# Supplementary Note: Side-Chain Changes in an Antibody Fv Against a Dirigent Protein

The binder covers a face of the target where β-strands and neighbouring loops meet. The strands present nonpolar side chains, serine, and acidic groups; the loops add an arginine, serines, glycines, a proline and histidines. The target is a dirigent protein from the BOP clade of plants, possibly one domain of it, and the binder is an antibody Fv with a heavy and a light chain. All structures and outcomes here are computed predictions; none is an assay result.

Target sequence: MHDVLTGATPTAVQVLNGPGGHFGDTIVIDDVLTATASRSSSAVGRAMGQYIWASAGNPELLVSMEVVLTSGPYAGSSVTVVGRDDIGAPVRELSVVGGTGQFRMATGYVLWKTVSLDHPNAVLELDVYVNP

Starting binder sequence: VH: DVQLQESGPSLVKPSQTLSLTCSVTGDSITSQFWSWIRKFPGNRLEYMGYVDADGDTRYNPSLKSRISITRDTSKNQYYLDLNSVTTEDTATYYCANHNGDYWGQGTLVTVSA VL: DIVLTQSPATLSVTPGNSVSLSCRASQSVGFYLHWYQQKSHESPRLLIKAAVSRVSGIPSRFSGSGSGTDFTLSINSVETEDFGMYFCQQIDSRPRTFGGGTKLEIK

Co-folded model of the target and the binder:
């Protein structure tokens, strides 16, 4: 997952500024998912949604996104992912709260890690576990 | 587990190129970003630069014309070349992942005539 | 470049006592500050990520606080194994920079 706020073709844009520091800042995303951390590896999906700086005293985000597969046997299907992202933790767990297509009524979880943070840009690894 | 190990010469003459290798085990070097950091005598740390998962690099501007970071994905290694060294480049050189979770043991490189 | 100023340069402490180490940035870095420990002849060890988040396996006596320009590493009930160098690092802006370090000595 490649979250890019800078340059000519950003995948993320800040749409709200919080009242002070980061708290309340809201970023809308349309991030590409690739098979590896390489930007040139095969595109496997997209993550569309938002993240909100939702803690005044800690670096914690609330993430709400649809993970849509664009290749493979499940192309066109999606899962809905919501959860708390403590950006200081090595691995963050988010919930799969539903899905579409072949993932209709799905439950599960996502384990998500920061591969690189080159602020404001990030590369993130998602391990998605879905109960059929 | 991810492990990093620096290798290369411990002594380099002024005006030559300092060349170091970092060998990575336990993960593919294409799965993360990889850095070089050095520690001068007197405990000053300097972030030198990194190579990303695509092989693209970002360098500390203080080193920009002298530094090159490259990799060989088939050997799971990445490299530091520092050109035109002086005695001021004497330091302990570390390889590390970009997140700072994994560091090599460090290798002391002395630049001396 | 963002300058990180660590104080004090040297801190002598009797084991069992608590200490606080300061790191101040020349401009705001938000939460994008790490703390490292480096003992003699060892590689740096990441203690605290994102100003406040203790790394797995780091004893609970270590804690980080602060944001923006002023950051503190606190060690409650210092143990003899804690002596060595402590560095802050900002990762907000290129190039990433380190503080000058604080030497923690057992008195």
């Amino acid at each position: 997952m490649h979250d890019v706020l800078t340059g000519a073709t950003p995948t993320a844009v800040q749409v709200l500024n919080g009242p002070g520091g980061h708290f309340g800042d809201t970023i809308v995303i349309d991030d590409v998912l690739t098979a590896t951390a390489s930007r040139s590896s095969s595109a496997v999906g997209r993550a569309m949604g938002q993240y909100i700086w939702a803690s005044a005293g800690n670096p914690e985000l609330l993430v709400s996104m649809e993970v849509v597969l664009t290749s493979g046997p499940y192309a066109g299907s999606s899962v809905t992912v919501v959860g708390r992202d403590d950006i200081g933790a090595p691995v963050r767990e988010l919930s799969v709260v539903g899905g579409t297509g072949q993932f209709r009524m799905a439950t599960g979880y996502v384990l998500w890690k920061t591969v690189s943070l080159d602020h404001p840009n990030a590369v993130l690894e998602l391990d998605v576990y879905v109960n059929p | 587990d991810v492990q990093l190990q620096e290798s290369g010469p411990s002594l380099v003459k002024p005006s030559q190129t300092l060349s170091l290798t970092c060998s990575v085990t336990g993960d593919s070097i294409t799965s993360q970003f990889w850095s070089w950091i050095r520690k001068f005598p007197g405990n000053r740390l300097e972030y030198m630069g990194y190579v990303d998962a695509d092989g693209d690099t970002r360098y500390n501007p203080s080193l920009k014309s002298r530094i090159s970071i490259t990799r060989d994905t088939s050997k799971n290694q990445y490299y530091l070349d520092l050109n035109s060294v002086t005695t001021e480049d004497t330091a302990t050189y570390y390889c590390a992942n970009h997140n700072g979770d994994y560091w090599g043991q460090g290798t002391l490189v002395t630049v001396s005539a | 470049d963002i300058v990180l100023t660590q104080s004090p340069a040297t801190l002598s402490v009797t084991p069992g006592n608590s200490v606080s180490l300061s790191c101040r940035a020349s401009q705001s870095v938000g939460f994008y500050l790490h703390w490292y420990q480096q003992k003699s002849h060892e590689s740096p060890r990441l203690l605290i990520k994102a100003a406040v988040s203790r790394v797995s396996g780091i004893p609970s006596r270590f804690s980080g606080s602060g944001s923006g320009t002023d950051f503190t590493l606190s060690i409650n009930s210092v143990e003899t194994e804690d002596f060595g160098m402590y560095f802050c690092q900002q990762i907000d802006s290129r190039p990433r920079t380190f503080g000058g370090g604080t030497k923690l000595e057992i008195k």

Residues are numbered sequentially along each chain, not by an antibody scheme. In the starting model, heavy Asp52, Asp54 and Asp56 in the second loop form salt bridges with target Arg39, and Asp54 also hydrogen-bonds around target Ser38 and Ser40. Heavy Phe33 packs against target Ser116 and Val123. Light Arg94 pairs with target Asp118, while light Arg96 hydrogen-bonds to the backbone of target Leu117. Each mutant below is compared with the best design so far, which at first is this starting binder.

## 1. Heavy Asn99Phe + light Phe31Trp

With heavy Asn99Phe + light Phe31Trp, this binder is predicted to grip the target worse, so the starting binder stays in place. Heavy Asn99, in the third loop, hydrogen-bonds through its side chain to the backbone of target Thr114 and Val115. Light Phe31, in the first loop, packs on target Gly57, Asn58 and Pro59. Neither new side chain has a reliable modelled position, so its contacts cannot be read. Phenylalanine cannot replace asparagine's polar contacts, which may contribute, but the two changes are not separated here.

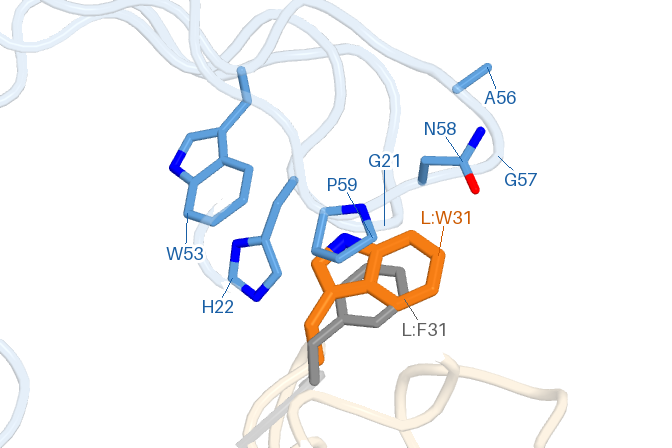
Close-up of light Phe31Trp, with the old side chain gray, the new one orange and target residues including Trp53, Asn58 and Pro59 blue. The close-ups each come from a single predicted structure, whose polar contacts are dashed; some don't hold up in repeat predictions, and the text doesn't count them.

## 2. Light Phe31Tyr + light Asp92Leu

Light Phe31Tyr + light Asp92Leu seems to diminish predicted affinity by a large margin, and the best design so far is unchanged. Phe31 lies against target Gly57, Asn58 and Pro59; Asp92, in the third light loop, makes only marginal contact with target His119. The first change adds a hydroxyl to an aromatic ring, and the second replaces an acid with a nonpolar side chain. The model places neither new residue dependably, and the old contacts do not explain so large a loss.

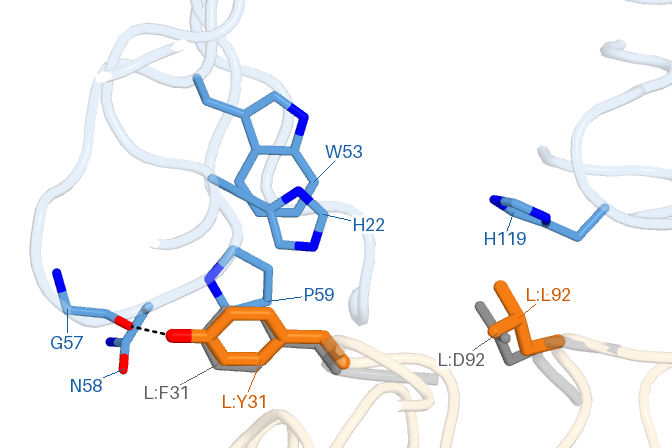
Close-up of light Phe31Tyr and light Asp92Leu, with target residues including Trp53, Pro59 and His119.

## 3. Heavy Tyr50Asn + light Arg96Lys

Engagement of the target by the heavy Tyr50Asn + light Arg96Lys mutant is predicted to wane, and neither change is carried forward. Heavy Tyr50, in the second loop, hydrogen-bonds to target Asp118. Light Arg96, in the third loop, hydrogen-bonds to the backbone of target Leu117. The positions of Asn50 and Lys96 are both uncertain. Lysine keeps the positive charge, whereas asparagine gives up an aromatic ring, so the lost ring may be part of the cost; the pair leaves that unproven.

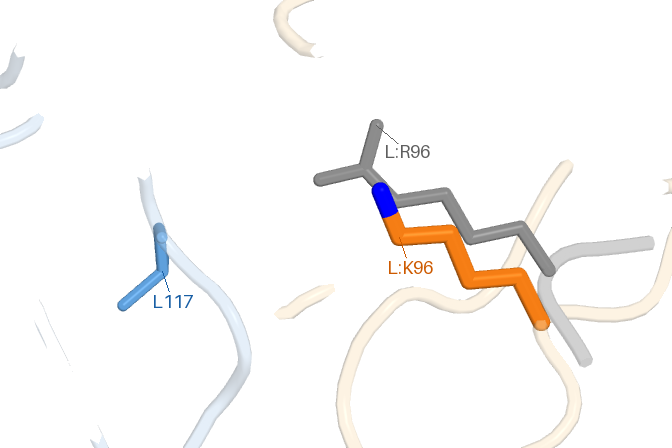
Close-up of light Arg96Lys beside target Leu117.

## 4. Heavy Asn99Asp + light Lys49His

With heavy Asn99Asp + light Lys49His, this binder is predicted to grip the target far worse, and the starting binder remains the reference. Asn99 bonds to the backbone of target Thr114 and Val115, as before. Light Lys49, a framework residue beside the second loop, only grazes target Gly88. No trustworthy placement emerges for either replacement. Aspartate is close to asparagine in size but negatively charged, and that charge may suit this spot poorly, although the change at Lys49 could also matter.

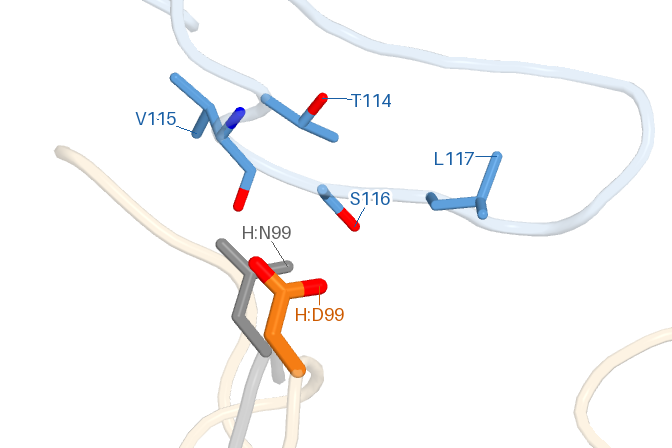
Close-up of heavy Asn99Asp near target Thr114, Val115, Ser116 and Leu117.

## 5. Light Ser53Thr

Light Ser53Thr seems to leave predicted affinity intact, and the best design so far keeps its serine. Ser53 sits in the second light loop and packs on target Gly88; Thr53 does the same. Threonine keeps the hydroxyl and adds only a methyl group, which probably explains why so little changes.

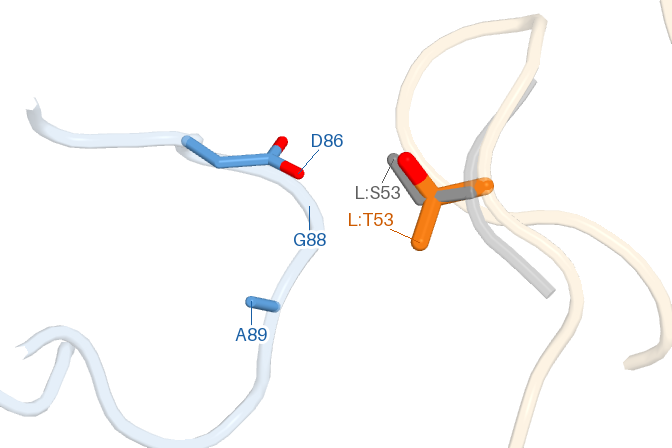
Close-up of light Ser53Thr, with target Asp86, Gly88 and Ala89.

## 6. Light Tyr32Phe + light Asp92Pro

Engagement of the target by the light Tyr32Phe + light Asp92Pro mutant is predicted to weaken greatly, and both original residues stay. Tyr32, in the first light loop, packs on target Ile87, Leu117 and His119, while Asp92 touches His119 only lightly. Phenylalanine keeps the ring but loses the hydroxyl; proline removes the negative charge. Neither is modelled with confidence. The recorded contacts do not account for the size of the loss, nor show which change causes it.

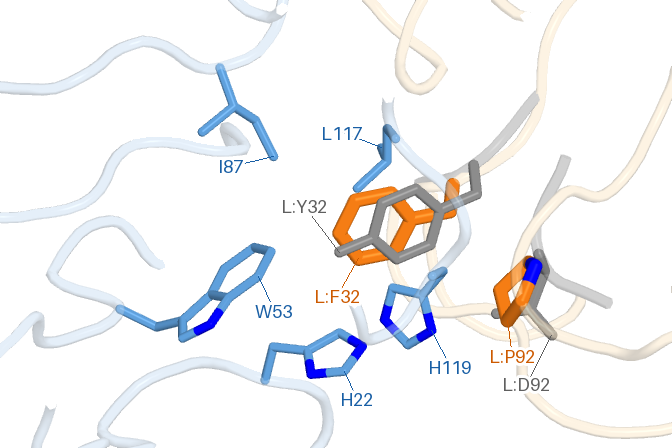
Close-up of light Tyr32Phe and light Asp92Pro, with target residues including Ile87, Leu117 and His119.

## 7. Light Asp92Gln

With light Asp92Gln, this binder is predicted to grip the target about the same, and aspartate is retained. Asp92 has only a slight contact with target His119. In the mutant, the backbone of Gln92 hydrogen-bonds to that histidine. Glutamine is polar but uncharged, so the negative charge at this position appears dispensable in this setting.

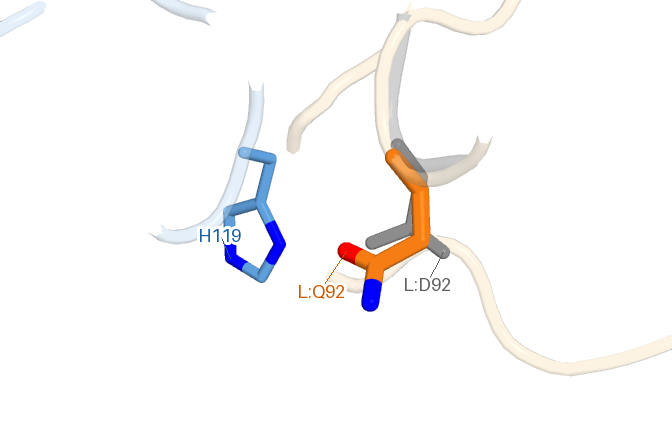
Close-up of light Asp92Gln beside target His119.

## 8. Heavy Asn99Tyr

Heavy Asn99Tyr seems to diminish predicted affinity severely, and Asn99 stays. This is the only change, so the loss belongs to it. The asparagine side chain reaches the backbone of target Thr114 and Val115; the tyrosine has no dependable position in the model. Tyrosine is polar at its tip but much larger, and its bulk may be hard to accommodate where the compact asparagine sits.

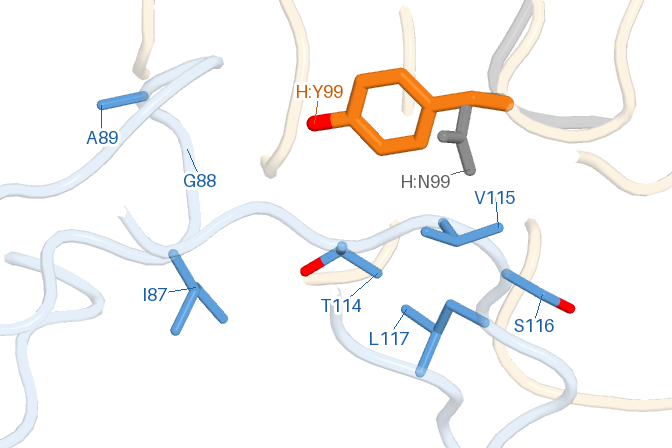
Close-up of heavy Asn99Tyr, with target residues including Thr114, Val115 and Leu117.

## 9. Heavy Tyr50Phe + light Phe31Tyr

Engagement of the target by the heavy Tyr50Phe + light Phe31Tyr mutant is predicted to intensify, and both changes are carried forward. Heavy Tyr50 hydrogen-bonds to target Asp118; Phe50 packs on it instead. Light Phe31 packs on target Gly57, Asn58 and Pro59, whereas Tyr31 packs on His22, Trp53, Asn58 and Pro59. Heavy Asp54 loses its hydrogen bonds to the side chain and backbone of target Ser40. The broader aromatic contact of Tyr31 may outweigh these losses, but the two changes are not tested apart.

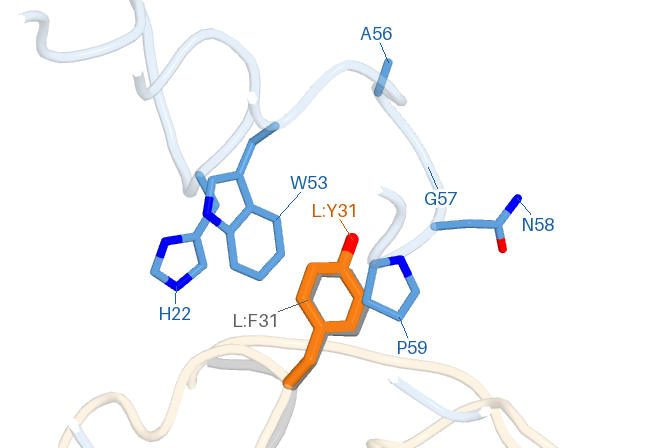
Close-up of light Phe31Tyr, with target residues including His22, Trp53, Asn58 and Pro59.

## 10. Heavy Gln32Arg + light Tyr32Trp

With heavy Gln32Arg + light Tyr32Trp, this binder is predicted to grip the target better, and the mutant becomes the best design so far. Heavy Gln32, in the first loop, scarcely meets target Val115, and Arg32 adds only a faint contact with Ser116. Light Tyr32 now packs on target Leu117 and His119; Trp32 packs on these plus Trp53 and Ile87, and hydrogen-bonds to His119.

Elsewhere, the backbone of heavy Phe33 gains a hydrogen bond to target Ser116. Heavy His98 trades its hydrogen bond to Ser116 for one to Asp118, and heavy Asn99 trades one to the backbone of Thr114 for one to that of Leu117. Tryptophan's larger aromatic surface is a likely contributor, though arginine's share is unknown.

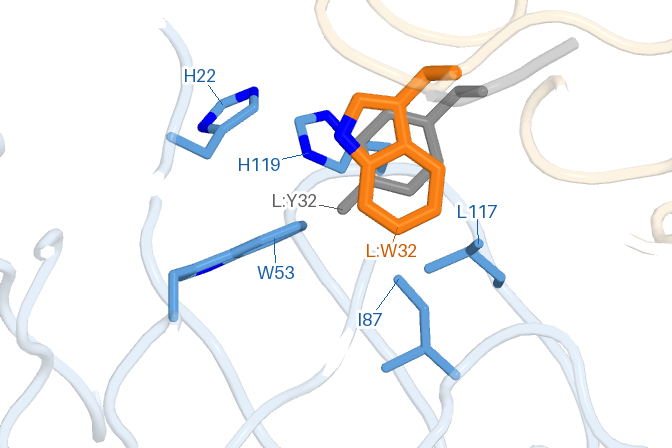
Close-up of light Tyr32Trp, with target residues including Trp53, Ile87, Leu117 and His119.

## 11. Heavy Ser31Tyr + heavy His98Ile

Heavy Ser31Tyr + heavy His98Ile seems to enhance predicted affinity, and both changes are kept. Ser31, in the first heavy loop, has slight contact with target Ala37 and Val115; Tyr31 packs on Val115 and hydrogen-bonds to Glu125. His98, in the third loop, hydrogen-bonds to and packs on target Asp118, while Ile98 gives up the hydrogen bond and packs on Ser116, Leu117 and Asp118.

Heavy Asn99 regains its bond to the backbone of Thr114, and light Tyr31 shifts its packing from Asn58 to His22. Tyrosine's added size and polar group may help, but the gain belongs to the pair.

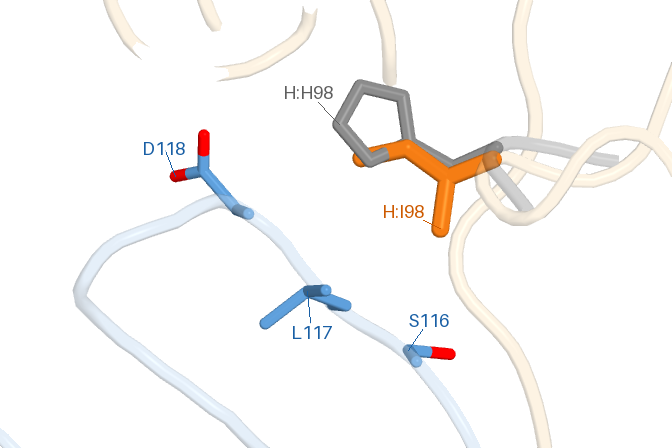
Close-up of heavy His98Ile, with target Ser116, Leu117 and Asp118.

## 12. Light Tyr31Trp + light Asp92Val

Engagement of the target by the light Tyr31Trp + light Asp92Val mutant is predicted to persist essentially unchanged, so neither change is adopted. Tyr31 packs on target His22 and Pro59; Trp31 covers those plus Trp53, Gly57 and Asn58. Asp92 lightly touches target His119, while Val92 packs on it. Heavy Asp54 also gains a hydrogen bond to the backbone of Ser40. The contacts do not explain why this wider coverage brings no predicted gain.

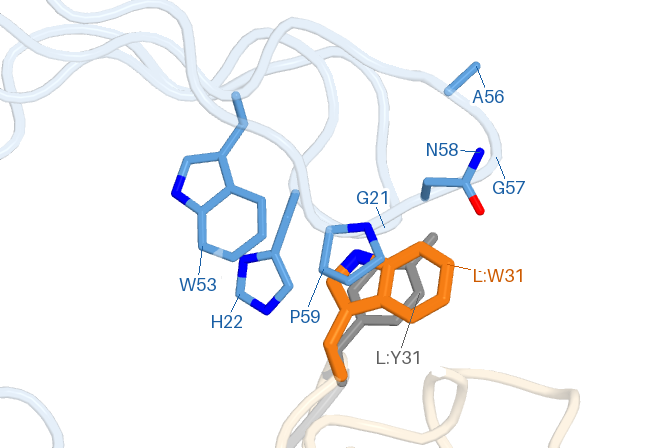
Close-up of light Tyr31Trp, with target residues including His22, Trp53, Asn58 and Pro59.

## 13. Light Ala50Val

With light Ala50Val, this binder is predicted to grip the target better, and valine joins the best design so far. Residue 50 lies in the second light loop. Alanine has only a glancing contact with target Pro59, while valine packs on it. As the sole change, valine earns the credit, probably because its larger nonpolar side chain covers more of the proline.

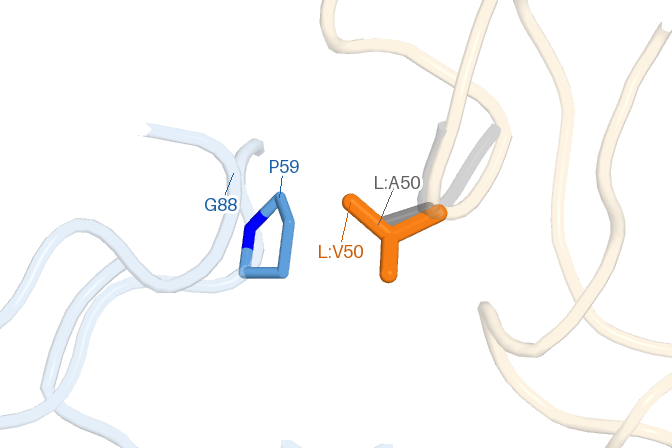
Close-up of light Ala50Val, with target Pro59 and Gly88.

## 14. Heavy Asp54Tyr

Heavy Asp54Tyr seems to diminish predicted affinity, and Asp54 is retained. In the second heavy loop, Asp54 forms a salt bridge with target Arg39 and hydrogen-bonds to the side chains of Ser38 and Ser40 and the backbone of Arg39 and Ser40. Tyr54 keeps only packing on Ser38 and Arg39, and neighbouring heavy Asp52 loses its own salt bridge with Arg39. The likely reason is charge: neutral tyrosine cannot pair with arginine as aspartate does.

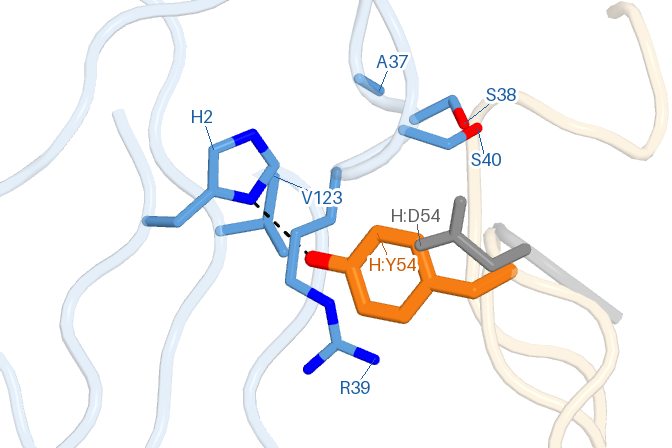
Close-up of heavy Asp54Tyr, with target residues including Ser38, Arg39 and Ser40.

## The final design

The best design overall carries heavy Ser31Tyr, Gln32Arg, Tyr50Phe and His98Ile with light Phe31Tyr, Tyr32Trp and Ala50Val. It is predicted to bind far better than the starting binder.

Final binder sequence: VH: DVQLQESGPSLVKPSQTLSLTCSVTGDSITYRFWSWIRKFPGNRLEYMGFVDADGDTRYNPSLKSRISITRDTSKNQYYLDLNSVTTEDTATYYCANINGDYWGQGTLVTVSA VL: DIVLTQSPATLSVTPGNSVSLSCRASQSVGYWLHWYQQKSHESPRLLIKVAVSRVSGIPSRFSGSGSGTDFTLSINSVETEDFGMYFCQQIDSRPRTFGGGTKLEIK

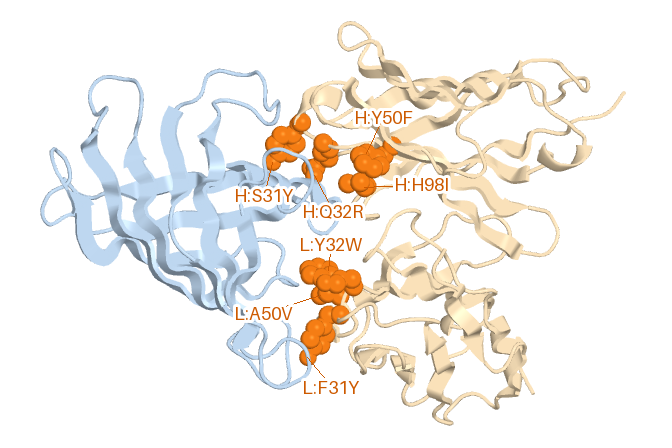
The whole final complex, with the target pale blue, the binder pale orange and the side chains that differ from the start shown as orange spheres.

## What this target wants from a binder

The predictions favor acidic side chains facing target Arg39. Heavy Asp52, Asp54 and Asp56 fill that role, and replacing Asp54 with neutral tyrosine is costly. They also favor asparagine at heavy 99, where the side chain bonds to the target backbone around Thr114, Val115 and Leu117. Tyrosine alone is strongly disfavored there, and the mutants with phenylalanine or aspartate also fare worse, though each carries a second change.

Aromatic side chains appear to suit light 31 and 32, which cover target Trp53, Pro59, Leu117 and His119. Tryptophan at 32 and tyrosine at 31 belong to improved mutants, but neither is tested alone, and tryptophan at 31 adds contact without predicted benefit. At light 50, a nonpolar side chain larger than alanine is favored against Pro59, with valine the clearest single gain.

Near target Asp118, phenylalanine at heavy 50 and isoleucine at heavy 98 accompany gains, while asparagine at heavy 50 appears in a weaker mutant; all three come in pairs. Tyrosine at heavy 31, reaching Val115 and Glu125, carries the same doubt. Light Arg94 and Arg96 are sensible to keep for their contacts with Asp118 and the Leu117 backbone, although Arg94 is never varied and Arg96 is changed only alongside another residue.

Light 53 accepts serine or threonine. Light 92 accepts glutamine, and valine in a paired mutant, while leucine and proline appear only in much weaker pairs. Above all, the predictions advise against removing the acid at heavy 54 or placing a bulky ring at heavy 99.